# A helical minibinder on the strands and loops of RelE

The binder covered a stretch of β-strands and adjoining loops on the bacterial addiction module toxin RelE, a surface that mixes basic, polar and hydrophobic side chains. Two helices of the 87-residue minibinder lay against it.

Target sequence: MRIYFYETPGGNSPIKKFIDDLPKADQARFLEVIDEIELNGLSASRIIFKPLEGKLWEIKFNSPTSGYRALYVMIEKDLMVWLHAFNKKTQKTPKQDLDLARKRLKEVLR

Starting binder sequence: SRRELDAVYVSYNILTMLFAQLGPADPKPVKGFERAQDKLEEALMKAQRVDLAGGEGDEELFEKLLDDAKEAGDELTDAFNAVVASQ

Predicted complex (target, then binder):
């Protein structure tokens, strides 16, 4: 599996910035999750993969101190594009996070 | 054990992928599967959080949460079979 982070038209990576701003332990956990998915794909251990709507899927996992989500799309059999990443604050995906992922999905699928 | 937690995670993801590939099915079994998914997901995330945090008193809590996850896993399997039967 290959993981790509969504990039803005200006070439910025909002997901990289989100990760860079996290505590070191949580950054390390994100890297572990990415490595686990790249090695094992959707058979990755201790990671939840859940369909949300249409082509939009959700990854859920914990760090020692927090819960995280990443919203993604599969472009090819072996290519996953992460559209948005955020802290889990509620059981439901917040509307703002969904709307952002929906917008970025349209850009990626063009 | 941690191995058992891994097995329940794998079961969740397999059943979720199989469910996403199913054609049309009756709404009641479908809603039942979705509720069982939410229940198992919550149980898995709780058990994982306790396991990641560590701590000596947390071993009893972890084992209880793992048992809850195993039970919810069996329920998810049953709910999946009900969806297939409704097709």

Nothing was measured experimentally; all structures and effects on binding were computational predictions. Each trial made one swap in the template, meaning the best design up to that point, and was judged against it.

## The lysine pair opposite helix 2

The swap E41W was far inferior by the score. In binder helix 2, Glu41 had formed salt bridges with the target's Lys50 and Lys60 while resting against Ile48 and Lys60. The tryptophan variant could not be placed reliably on RelE, so lost charge pairing and added bulk were only plausible causes.

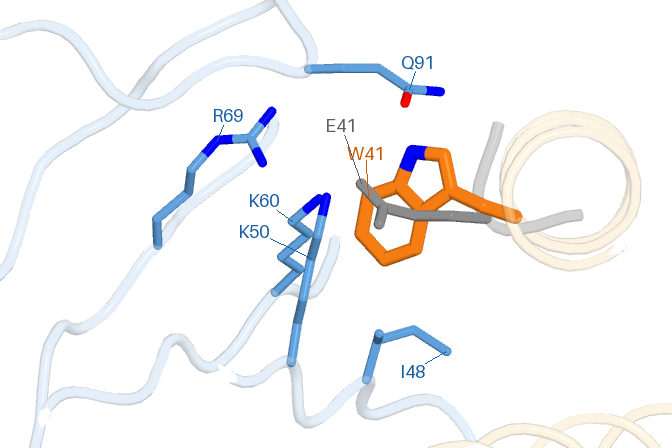
E41W is shown with the old side chain in gray, the new one in orange, and target residues including Ile48, Lys50 and Lys60 in blue. In every panel, a dashed line is a polar contact in that particular model; a bond that most other predictions lack is treated as absent in the text.

At the same position, E41R was expected to reduce affinity. It too gave no trustworthy model of the complex. Arginine presumably brought a positive charge toward the target lysines that glutamate had attracted.

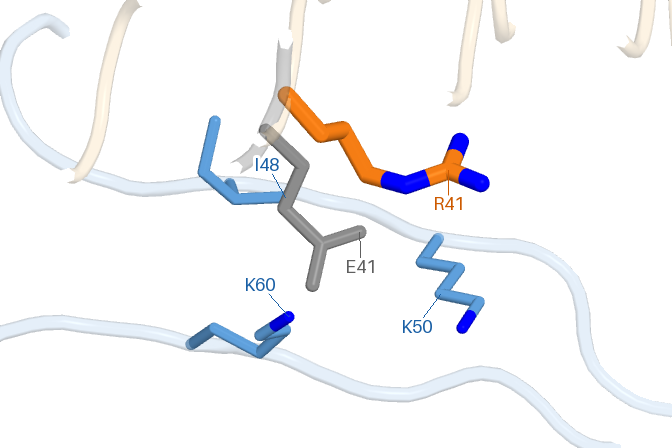
E41R is shown with the target's Ile48, Lys50 and Lys60.

## Around the target's Asn62 and Pro51

Q48Y was expected to reduce affinity greatly. The binder's Gln48, in helix 2, had hydrogen-bonded to the target backbone at Arg46 and Asn62, and to the Asn62 side chain. No dependable binding geometry emerged with tyrosine, whose rigid ring may have been too large for this polar site.

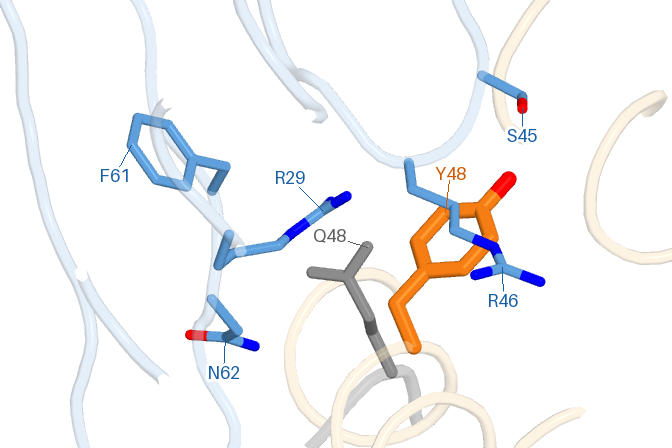
Q48Y appears among target residues including Arg46, Phe61 and Asn62.

In helix 1, T16K proved far inferior by the score. The binder's Thr16 had sat against the target's Pro51, and the lysine variant's position on RelE was uncertain. A long, charged chain was probably a poor substitute for a compact one beside the nonpolar proline ring.

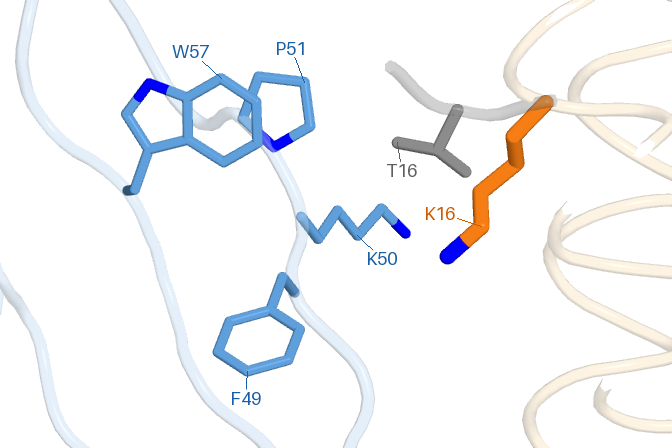
T16K is drawn with the target's Phe49, Lys50, Pro51 and Trp57.

## The basic residues and the polar rim

E41D left the score essentially unchanged, and the starting design remained the template. The binder's Asp41 still lay against the target's Ile48 and Lys60 and paired with the Lys60 charge, but lost the salt bridge to Lys50. Nearby, binder Met45 gained contact with target Ile48, and binder Gln48 with target Asn62. Set beside tryptophan and arginine, aspartate suggested that an acid mattered more here than its exact reach.

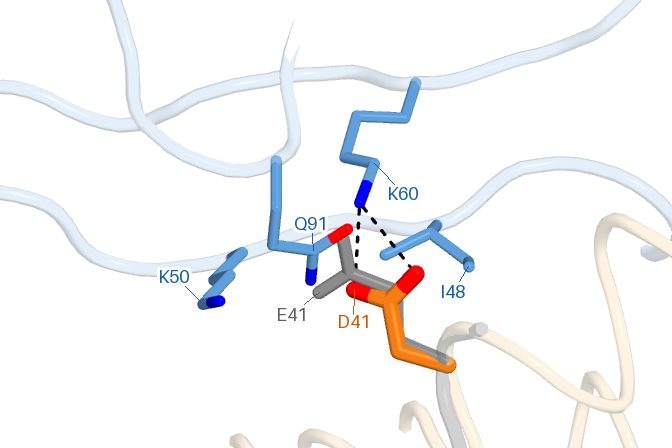
E41D is shown with the target's Ile48, Lys50, Lys60 and Gln91.

With L52Q, predicted affinity stayed about the same. Leu52 of binder helix 2 had leaned on the target's Asn62 and Ser63, whereas glutamine only grazed them and Pro64. The binder's Gln48 traded its hydrogen bonds to the target backbone for packing against target Arg46, while binder Arg2 lost its packing there. This edge seemed to tolerate some rearrangement.

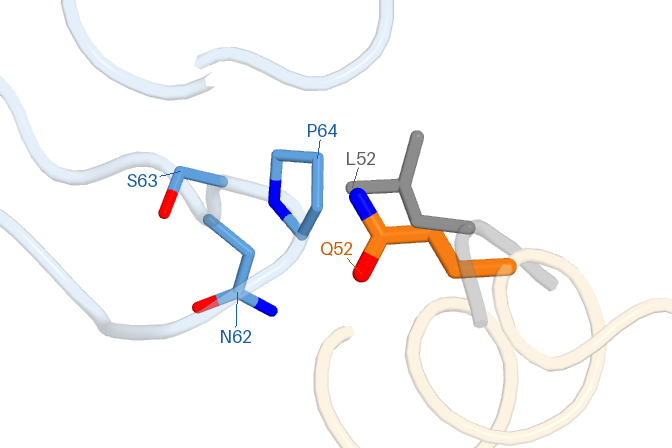
L52Q appears beside the target's Asn62, Ser63 and Pro64.

R2K was neither superior nor inferior by the score. At the start of binder helix 1, Arg2 had lain against the target's Arg46, bringing like charges together. Lysine gave up both the packing and the close charge approach, which may have offset each other, and kept the hydrogen bond from its own backbone to Arg46.

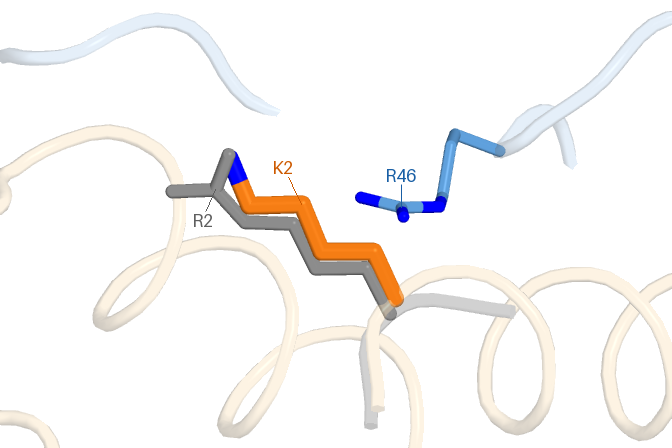
R2K is drawn with the target's Arg46.

The charge reversal R49E had little effect on expected affinity. Arg49 of binder helix 2 had touched and hydrogen-bonded to the target's Asn62, which glutamate scarcely reached. The binder's Gln48 also exchanged its hydrogen bond to that side chain for simple packing. These bonds apparently contributed little on balance, and the template stayed as it was.

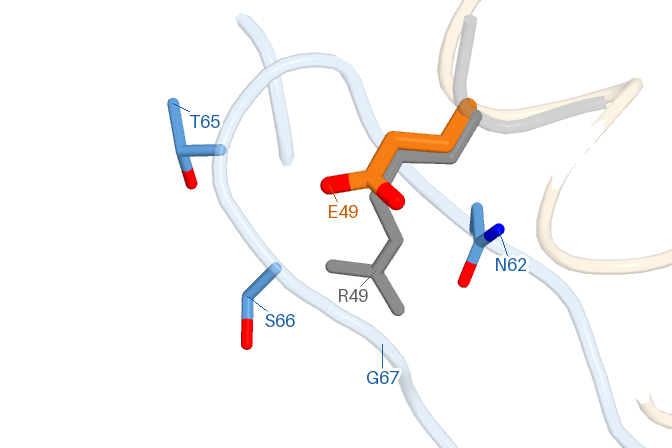
R49E is shown with the target's Asn62, Thr65, Ser66 and Gly67.

## The hydrophobic surface under helix 1

M17Y was superior by the score and entered the template. Like the methionine before it, the binder's Tyr17 rested on Leu42 in a target loop. Binder Asn13 gained packing against target Phe49, while binder Arg2 lost its packing on target Arg46 and binder Gln48 its bond to the backbone of target Asn62. The broad, rigid ring may have covered the leucine better than a flexible chain did, although the contacts alone did not settle the cause.

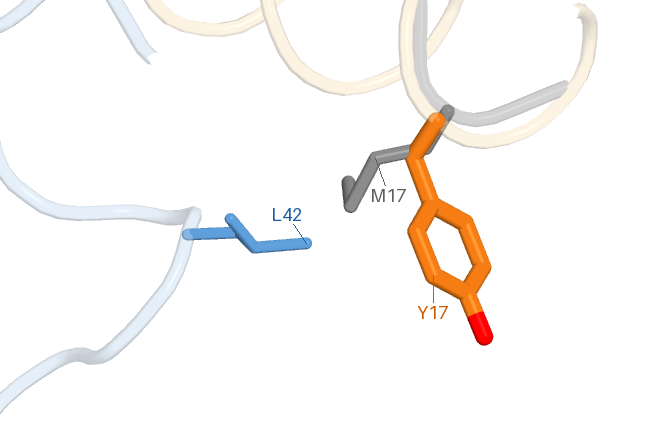
M17Y appears with the target's Leu42.

Made on the Tyr17 template, Y12E was expected to reduce affinity and was not kept. The binder's Tyr12 had covered Ile48 on a target strand, but glutamate hardly met it. Binder Met45 picked up contact with that isoleucine, while binder Glu41 lost its packing on target Lys60 and binder Gln48 its bond to the backbone of target Arg46. The likely cost lay in replacing an aromatic cover for a hydrophobic side chain with a carboxylate that prefers water.

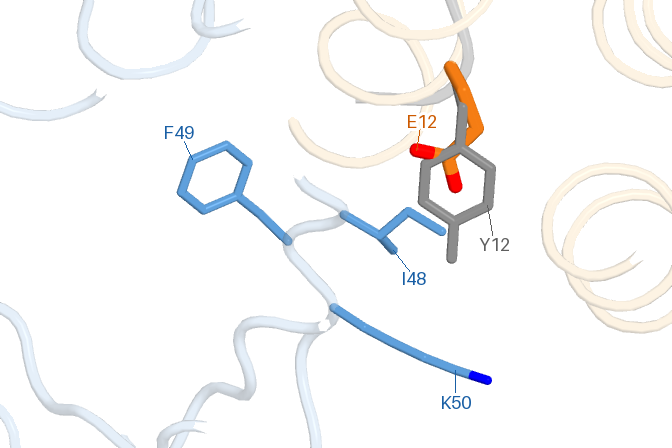
Y12E is drawn with the target's Ile48, Phe49 and Lys50.

## The strand beside the middle of helix 2

M45D was expected to enhance affinity, and it was carried forward with Tyr17. The binder's Met45 had lain against the target's Phe61 and Asn62, with its backbone hydrogen-bonded to the latter. Aspartate gave up that packing, made a side-chain hydrogen bond to Asn62 and formed a salt bridge with Lys88 in a target loop. Pairing with a nearby positive charge appeared to be worth more than the nonpolar contact it replaced.

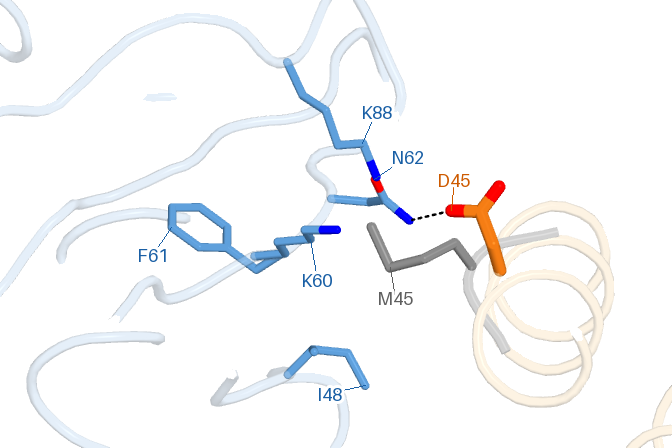
M45D is shown among target residues including Phe61, Asn62 and Lys88.

## The target's Arg46 loop

D6N scored about level with the template and was set aside. Asp6 of binder helix 1 had contacted the target's Ser45 and formed a salt bridge with Arg46. Asparagine stayed against Ser45 and hydrogen-bonded to both, while the backbone of binder Arg2 lost its bond to Arg46. The neutral amide's hydrogen bonds seemingly made up for the missing ion pair.

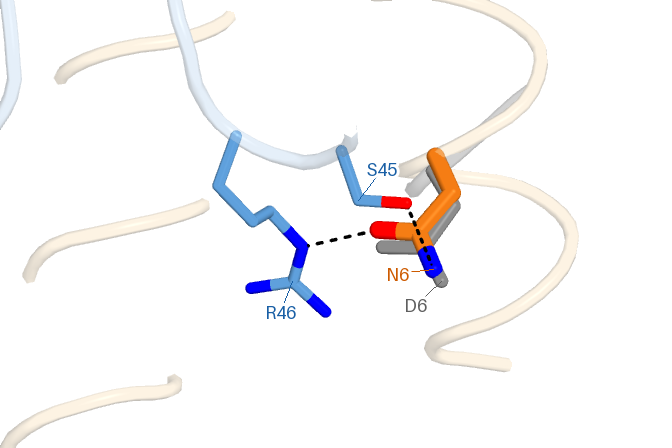
D6N appears with the target's Ser45 and Arg46.

No appreciable change in affinity was predicted for R2M, so the binder retained Arg2. Methionine only brushed the target's Arg46, removing both the backbone hydrogen bond and the close approach of like charges. Together with the lysine variant, this suggested that the position made little net contribution.

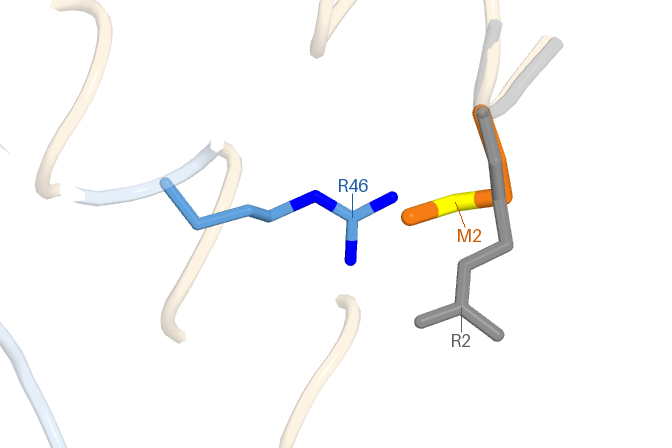
R2M is drawn beside the target's Arg46.

Q48D came out superior by the score and joined Tyr17 and Asp45 in the template. By this stage the binder's Gln48 had been resting against the target's Arg46 and hydrogen-bonding to Asn62. Aspartate kept a bond to Asn62 and formed a salt bridge with Arg46. Binder Arg49 regained packing on target Asn62, and the charge of binder Arg2 no longer lay close to target Arg46. A small acid probably suited this site by complementing the arginine without the bulk that tyrosine had brought.

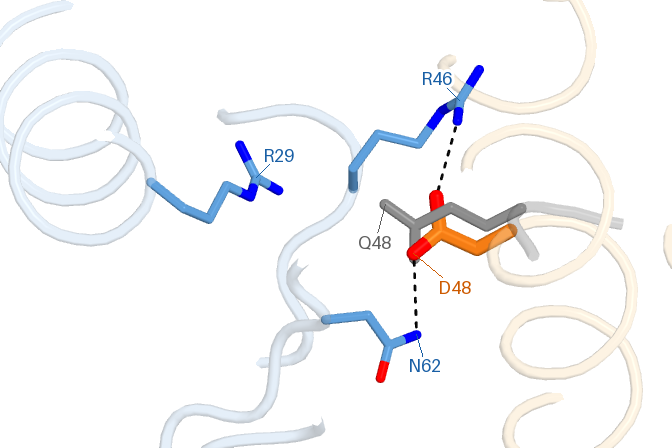
Q48D is shown with the target's Arg29, Arg46 and Asn62.

## Elsewhere along helix 2

E42Q left expected affinity much as it was. The binder's Glu42 had made no persistent contact with RelE, and glutamine only skimmed the target's Gln91. Unlike its neighbor Glu41, this acid had no target partner to lose, which probably explained the tolerance.

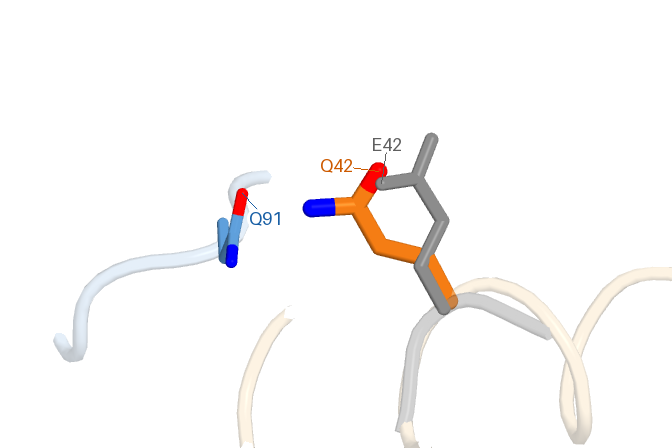
E42Q appears with the target's Gln91.

By the score, K28E was comparable to the template. Neither lysine nor glutamate at binder position 28 engaged the target consistently. Extra negative charge thus seemed to offer little without a basic target residue within reach. Neither this swap nor E42Q was retained.

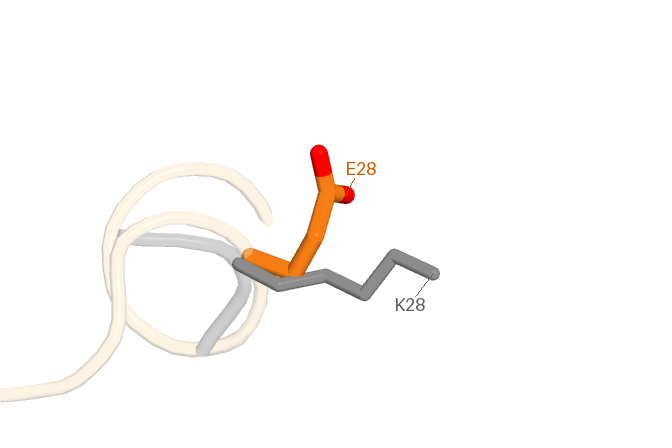
K28E is shown with no target residue near enough to be drawn.

## The interface as a whole

The best design carried M17Y+M45D+Q48D and was far superior to the starting design by the score. Its interface was modelled with confidence.

Final binder sequence: SRRELDAVYVSYNILTYLFAQLGPADPKPVKGFERAQDKLEEALDKADRVDLAGGEGDEELFEKLLDDAKEAGDELTDAFNAVVASQ

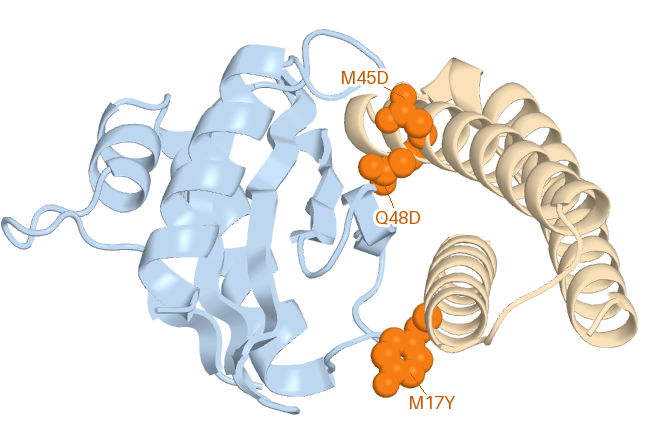
The final complex is shown with the target in pale blue, the binder in pale orange and the side chains that differ from the start as orange spheres.

On binder helix 1, the predictions favored uncharged side chains over the target's hydrophobic surface: aromatic Tyr12 and Tyr17 against target Ile48 and Leu42, and compact Thr16 against target Pro51. The binder's Tyr9 and Ala20 added packing, and its Asn13 hydrogen-bonded to the target backbone at Ile47 and Phe49, although none of these three was varied.

On binder helix 2, they favored acids placed directly opposite the target's positive charges. Position 41 accepted glutamate or aspartate facing target Lys60, while Asp45 paired with target Lys88 and Asp48 with target Arg46, both also bonding to target Asn62. The binder's untested Asp38 and Asp51 extended this row toward target Lys50 and Arg46. Binder positions 2, 6, 28, 42, 49 and 52 tolerated the swaps tried. The predictions disfavored bulky aromatics at binder positions 41 and 48, a positive charge at 16 or 41, and an acid in place of the ring at 12.